Side-chain replacements in a minibinder for DNA gyrase subunit A

The target was bacterial DNA gyrase subunit A.

Target sequence: MVVPQKPLYLLIVTRDGYAKRTPLEEIKPRRKGSKGASALREELKLGGAAVVSDNGDVLIVTARGRVLRTDVREIAVISRTGRGGRVIQLEEGDQVVAVLPL

Starting minibinder: SKEDWNLENFSEDEMLDLLEEEFEKAFKLIKKAKKDFKSKKVKKEIEDTYDNMSSLVKALKKLKDKSSEAKIDIIIGAHLLEMLKEALERMSQ

Computed backbone of the complex, before any changes:
């Protein structure tokens, strides 16, 4: 019996704390963008990224030293154009600087 | 082919274009490897894709001021390289 492949996602967290997961196979070669490109694509303010599966935890690290551990299942699966939802509330002047899968 | 690449003269954009072409090949090859794990043709294609992707990721990591796209593609590439390596190990049984 062949072991089932687990689905893989690109997890992106913006500097201001919004996150989404996009199926890894939806990452297309660089070509013309689609109409209605997400704010992330046109205003990409990357805080961190990681390849994750459909389970497990990640650490979100901020410039001022805050560390949030969260379950990837709480991060919405959204097409490349969506912004995602807020996963961390940042204090003024702080920003996400890293995302580390566990 | 991998021996012909002189990445020192490539821009970030050119390297990302090449790397994302290798991503598409990698996705298809990983699926083919699970269906036809004894194919010498598929194994050779995986080896070639692995070498190309490894060279591109290494070159991109050397860039001093990487774009967000480059940082993301390095992360994707590193993960796909591990998947290709696992496929090669299984096909070498």
């Amino acid at each position: 019996m062949v072991v089932p492949q687990k689905p893989l996602y690109l997890l992106i967290v913006t500097r201001d704390g919004y996150a989404k997961r996009t199926p890894l196979e939806e990452i297309k070669p660089r070509r013309k963008g689609s109409k209605g490109a997400s704010a992330l694509r046109e205003e990409l303010k990357l805080g961190g990224a990681a390849v994750v599966s459909d389970n497990g935890d990640v650490l979100i690290v901020t410039a001022r030293g805050r560390v949030l551990r969260t379950d990837v299942r709480e991060i919405a699966v959204i097409s490349r154009t969506g912004r995602g939802g807020r996963v961390i509330q940042l204090e003024e002047g702080d920003q996400v600087v890293a995302v580390l899968p566990l | 082919s991998k021996e012909d690449w002189n990445l020192e003269n490539f821009s970030e954009d050119e390297m990302l274009d090449l790397l994302e072409e290798e991503f598409e090949k990698a996705f298809k090859l990983i699926k083919k490897a699970k269906k036809d794990f004894k194919s010498k043709k598929v194994k050779k294609e995986i080896e070639d894709t692995y070498d190309n992707m490894s060279s591109l990721v290494k070159a991109l990591k050397k860039l001093k001021d990487k774009s967000s796209e480059a940082k993301i593609d390095i992360i994707i590439g590193a993960h796909l390289l591990e998947m290709l390596k696992e496929a090669l190990e299984r096909m070498s049984q």

All structures and binding outcomes described here were predicted by computation rather than measured.

1. The first trial made the replacements L16Q and I72M in the starting binder, and together they were expected to hurt binding. In helix 1, L16 had rested against target R30, which the glutamine only grazed. In helix 3, methionine at 72 kept target L10 but exchanged L46 for I12. Either lost contact could have been responsible, and the starting sequence remained the working design.

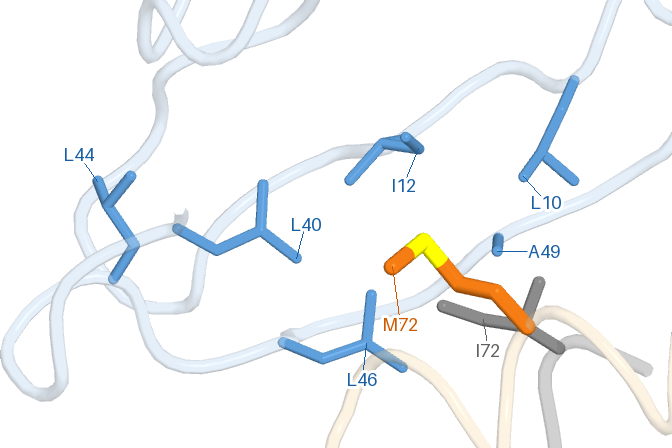
Binder replacement I72M is shown near target L10, I12 and L46, with the old side chain in gray, the new one in orange and target residues in blue. Only one of the repeated predictions is pictured each time, with dashes for its possible hydrogen bonds; the text goes by what most predictions agree on, which may be fewer bonds.

2. S68D, in helix 3, was expected to help. The serine had simply leaned on target L46, whereas aspartate kept that contact and added a hydrogen bond to the L46 backbone. Binder I72 also gained contact with target L40. A carboxylate is a good acceptor for a backbone NH, so the new bond plausibly fastened the helix to this target loop. S68D entered the working design.

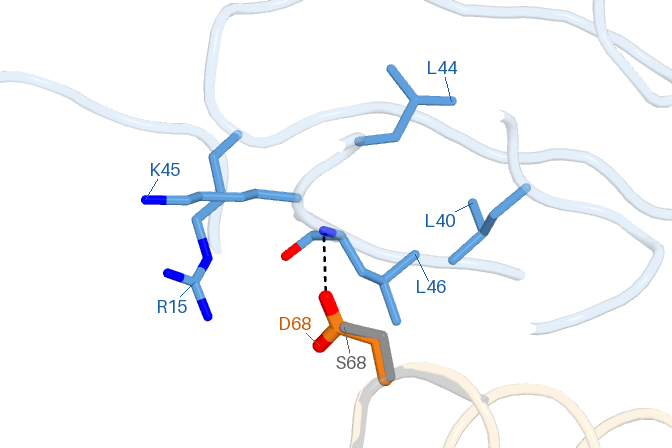
Binder replacement S68D is shown with target L40, L44, K45 and L46.

3. Combining E20D, K34V, T49V and the reversion D68S was expected to hurt. Aspartate at 20 preserved the contacts with target P29 and R30, valine at 34 gave up a marginal touch on target Q5, and position 49 in helix 2 had no lasting contact in either form. Serine at 68 lost the hydrogen bond to target L46. Given trial 2, that was the likeliest cause, and the set was discarded.

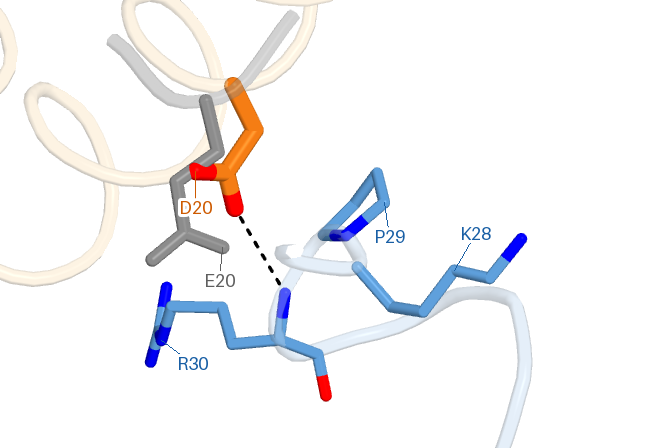
Binder replacement E20D is shown beside target K28, P29 and R30.

4. The single replacement I76L, in helix 3, was expected to hurt. Isoleucine had fitted against target L10, L24 and I27, but leucine reached only the last two. Binder I72 also lost target L40 and binder I75 lost target A50, although a salt bridge appeared between binder D73 and target R41. Since the two side chains are isomers, this nonpolar patch seemed sensitive to the position of the branch. I76 stayed.

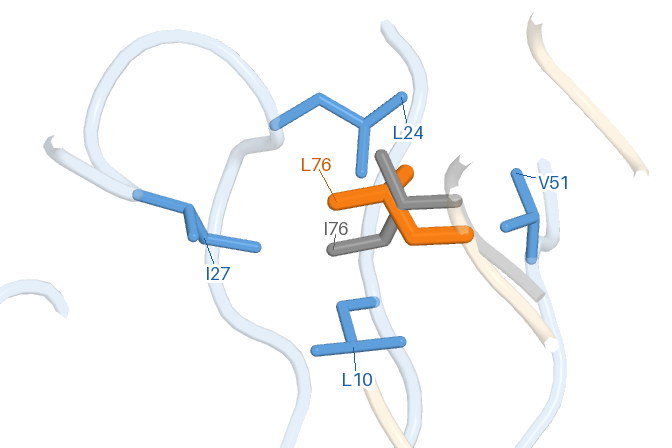
Binder replacement I76L is shown among target L10, L24, I27 and V51.

5. D68Y was expected to hurt greatly. The aspartate had held target L46 through packing and a backbone hydrogen bond, while the variant could not be placed reliably on the target, leaving its contacts unknown. A bulky ring may have been a poor substitute for a short acceptor so close to the target backbone. The working design kept D68.

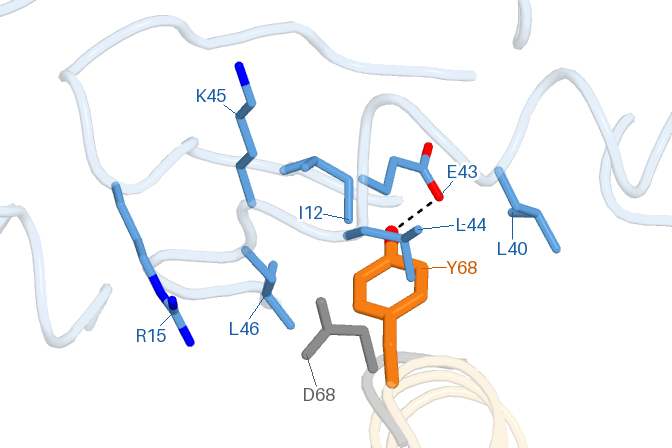
Binder replacement D68Y is shown with target R15, L40, L44 and L46.

6. K34L and I72A were made together and were expected to do considerable harm. No dependable binding arrangement emerged. Binder K34 had scarcely reached target Q5, whereas I72 had sat within a cluster formed by target L10, I12, L40 and L46. Alanine would leave much of that space unfilled, which made I72A the more probable cause, though it was not tested alone. Neither replacement was kept.

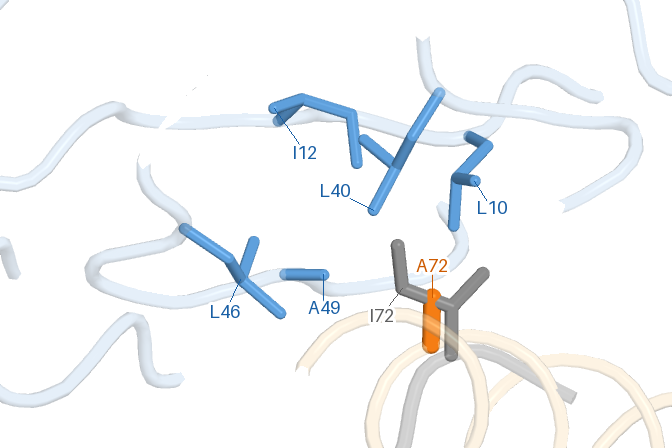
Binder replacement I72A is shown facing target L10, I12, L40 and L46.

7. With E20M, in helix 1, binding was expected to stay about the same. Glutamate had lain against target P29 and R30 and formed a hydrogen bond to the R30 backbone, while methionine retained only P29. The bond may have added little at this site, or nonpolar contact with the proline may have made up for it. The working design retained E20.

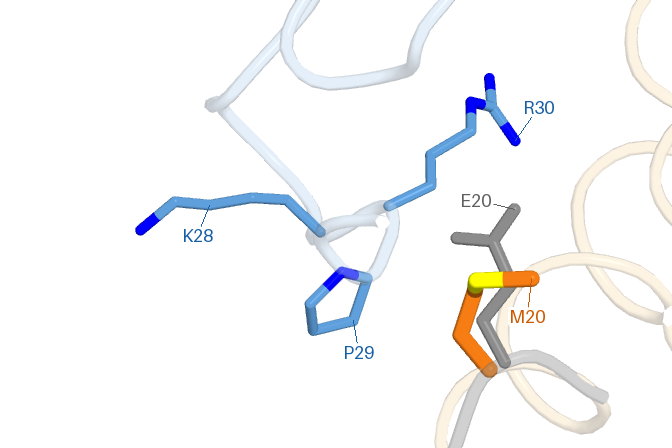
Binder replacement E20M is shown alongside target K28, P29 and R30.

8. The set E20N, K34S, E69I and I72K was expected to hurt severely. In the working design, E20 had engaged target P29 and R30, K34 had brushed target Q5, E69 had bonded to the backbone of target G36, and I72 had filled the nonpolar cluster. The variant's position was too uncertain to assign new contacts. Burying a lysine charge among aliphatic side chains is generally costly, but the other replacements could also have contributed. All four were dropped.

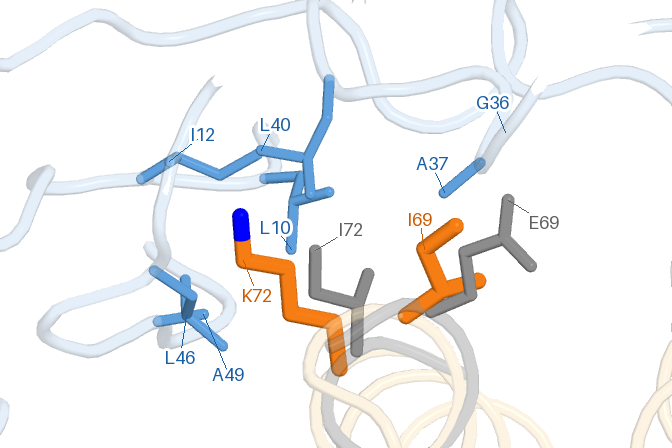
Binder replacements I72K and E69I are shown near target L10, I12, G36, L40 and L46, with the variant laid onto the earlier design's pose.

9. Pairing K31M with D68L was expected to hurt. Methionine at 31 traded a salt bridge to target E25 for glancing contacts with target V2, V3 and Q5. Leucine at 68 touched target L40 and L46 but could not supply the side-chain hydrogen bond. The binder shifted, bringing its F23 onto target K28 while its E20, F27 and I72 lost target P29, E25 and L40, respectively. The lost polar interactions may have helped hold it in register, and the pair was rejected.

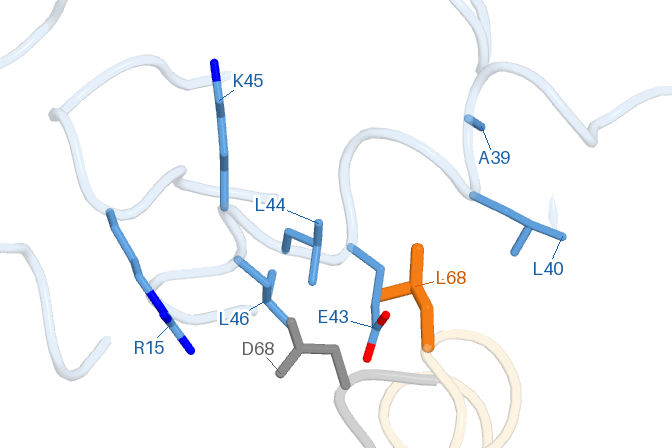
Binder replacement D68L is shown near target L40, L44, K45 and L46.

10. I75V and H79R, one turn apart in helix 3, were jointly expected to help. Valine preserved the contacts of isoleucine with target A49 and A50. Arginine kept the contact of histidine with target V51 and extended to target L8. Its long aliphatic stem may have covered more of this nonpolar surface, although a better fit of the smaller valine could not be excluded. Both joined the working design.

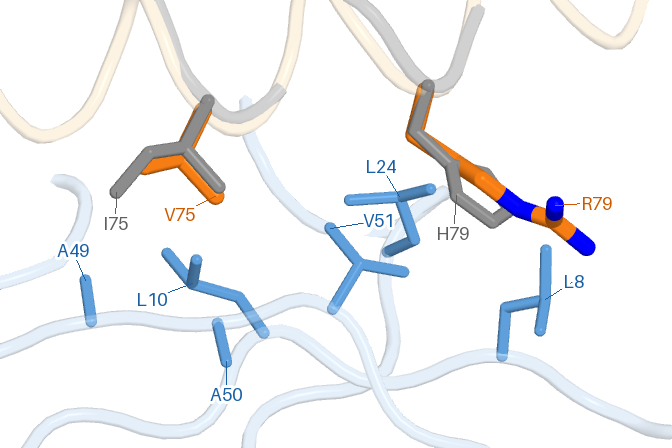
Binder replacements I75V and H79R are shown with target L8, A49, A50 and V51.

11. I30T was expected to make little difference. Neither side chain at this helix 1 position made lasting contact with the target, which was consistent with the neutral result. The replacement was not carried forward.

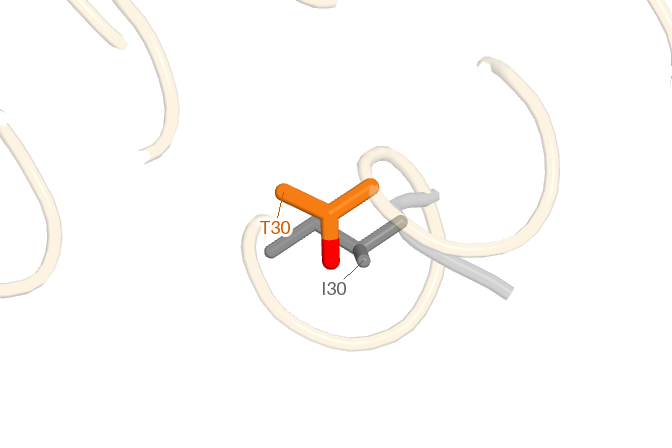
Binder replacement I30T is shown with no target residue close enough to be drawn.

12. Introduced as a group, E3K, K71I, E82K and S92N were expected to help. Binder K71 had touched target L46 while holding its positive charge near target R15. Isoleucine kept the L46 contact without that charge, and binder R79 gained a hydrogen bond to the backbone of target V51. Binder positions 3, 82 and 92 had no persistent contacts before or after. Relief of repulsion at 71 was a reasonable explanation, but its share could not be separated from the others. The working design took all four.

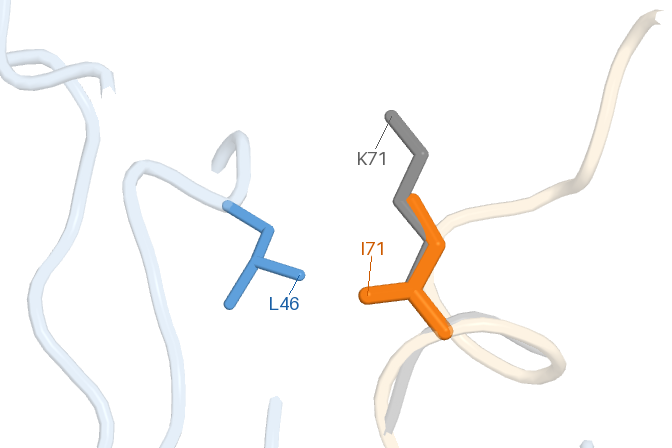
Binder replacement K71I is shown next to target L46.

13. E24R together with D68E was expected to hurt. Arginine at 24 made fuller contact with target P29 than glutamate had. Glutamate at 68 kept the hydrogen bond and packing with target L46 but no longer touched target L40. Elsewhere, binder E20, K34 and I72 lost interactions with target P29, Q5 and L46, respectively. The longer acid may have preserved its bond at the expense of the surrounding fit, though E24R might also have been responsible. Both were set aside.

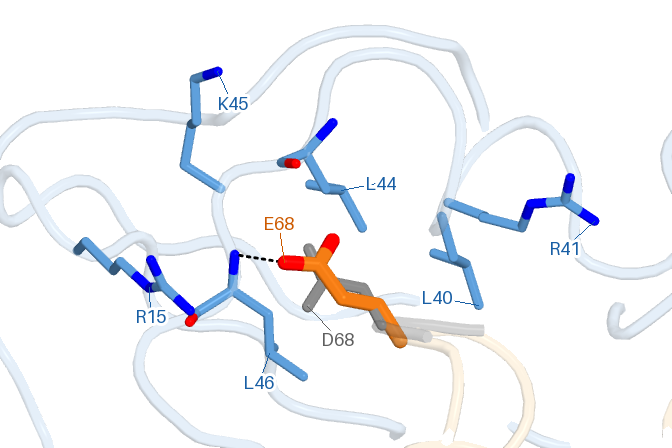
Binder replacement D68E is shown with target R15, L40, R41 and L46.

14. On its own, R79Y was expected to hurt. Tyrosine still lay against target L8 and V51, but the hydrogen bond to the V51 backbone disappeared. This suggested that arginine offered more than bulk, combining a stem for packing with a flexible donor able to reach the target strand. R79 was retained.

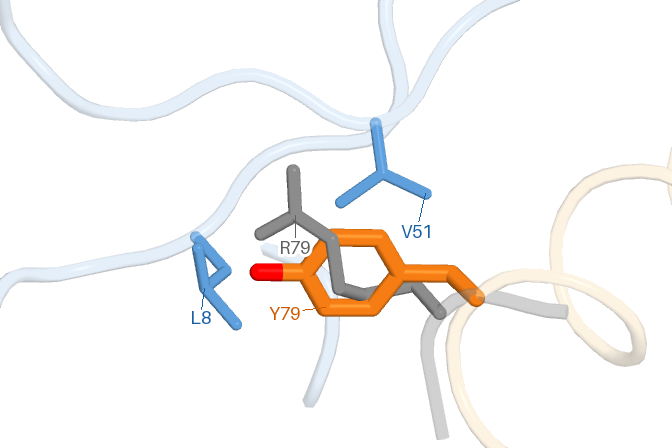
Binder replacement R79Y is shown beside target L8 and V51.

15. The charge reversal D73R, in helix 3, was expected to hurt. Aspartate had made no stable target contact, whereas arginine formed a hydrogen bond to the backbone of target K28. Binder E69 gained a salt bridge with target R30, and binder K34 lost its hydrogen bond to target Q5. These contacts did not readily explain the outcome. D73 remained.

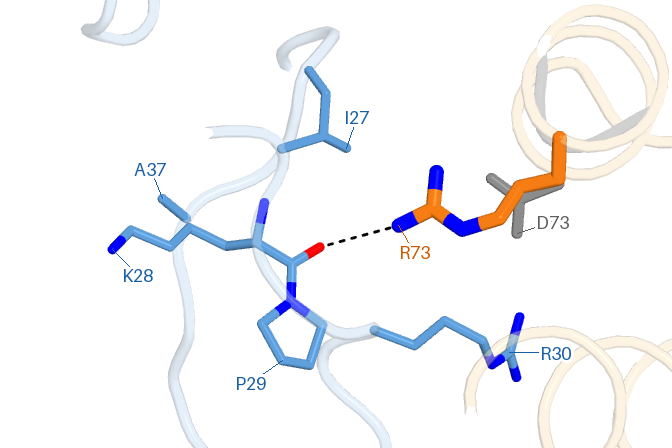
Binder replacement D73R is shown near target I27, K28, P29 and R30.

16. For D68M, the expected harm was large. Methionine touched target L40 and L46, as aspartate had, but lacked the hydrogen bond to the L46 backbone. The binder moved, and its F27, K34 and I72 lost interactions with target E25, Q5 and L46, respectively. Nonpolar contact alone apparently could not replace the short polar anchor, and D68 was kept.

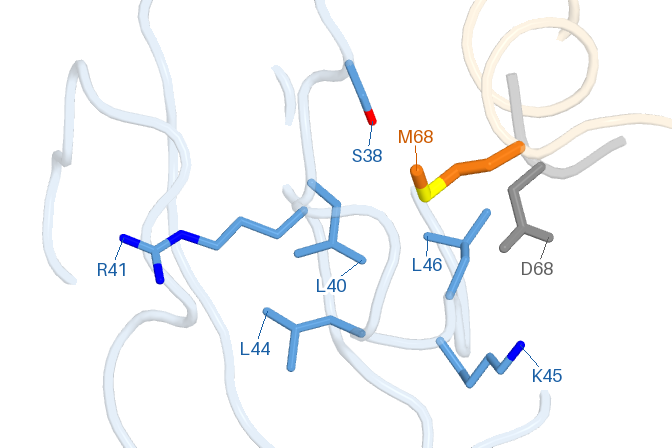
Binder replacement D68M is shown with target L40, R41, L44 and L46.

17. D13M, F27L, K34S and I72F, made at once, were expected to hurt greatly. The original side chains had supplied, in order, a salt bridge to target R30, packing against target L24 and E25, a hydrogen bond to target Q5, and the filling of the target's nonpolar cluster. The prediction gave no trustworthy placement for the variant. Phenylalanine may have crowded the cluster, but with four contacting positions altered, none could be singled out. The working design was unchanged.

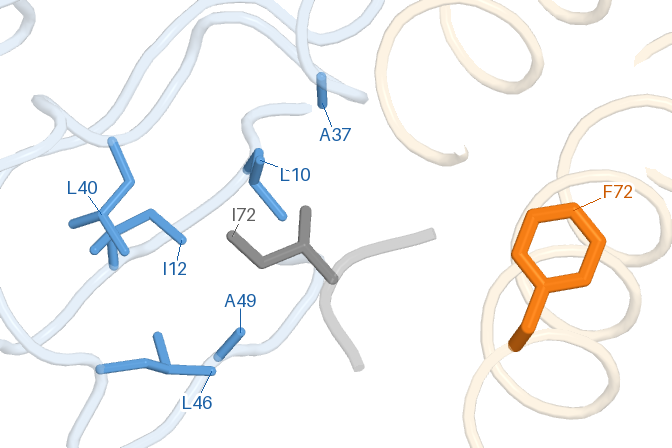
Binder replacement I72F is shown among target L10, I12, L40 and L46, with the variant laid onto the earlier design's pose.

The best design overall was the working design from trial 12, which carried E3K, S68D, K71I, I75V, H79R, E82K and S92N. It was predicted to bind far better than the starting design, and its interface was modelled with confidence.

Final minibinder: SKKDWNLENFSEDEMLDLLEEEFEKAFKLIKKAKKDFKSKKVKKEIEDTYDNMSSLVKALKKLKDKSDEAIIDIVIGARLLKMLKEALERMNQ

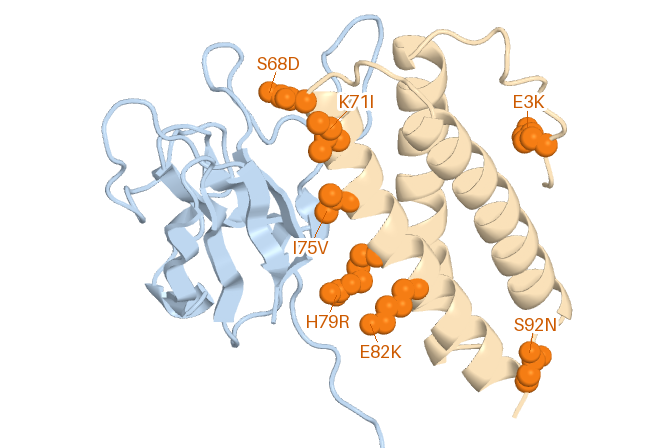
The whole final complex is shown with the target in pale blue, the binder in pale orange and the side chains that differ from the start as orange spheres.

The predictions favored a binder that laid helix 3 across the target's nonpolar surface, with a hydrogen bond to the target backbone on either side of its aliphatic residues. At binder position 68 they favored aspartate, a short acceptor bonded to target L46. At 79 they favored arginine, which covered target L8 and V51 and bonded to the V51 backbone. Between these, binder I72 filled the cluster of target L10, I12, L40 and L46, and binder I76 fitted target L10, L24 and I27. An uncharged I71 against target L46 and a compact V75 over target A49 and A50 also belonged to the favored pattern, although each arrived with other replacements. Binder M83, never varied, touched target L8.

Helix 1 supplied a more polar edge. Binder D13 and D17 formed salt bridges with target R30, which binder L16 and E20 also contacted, while binder F27 rested on target L24 and E25 and binder K34 bonded to target Q5. Position 20 tolerated methionine, and the needs of the others were not tested singly.

The predictions disfavored serine or longer and bulkier side chains at binder position 68, leucine at 76, tyrosine at 79 and arginine at 73. Every variant that replaced I72 also fared worse, though always in combination, and a positive charge at 71, near target R15, appeared best avoided.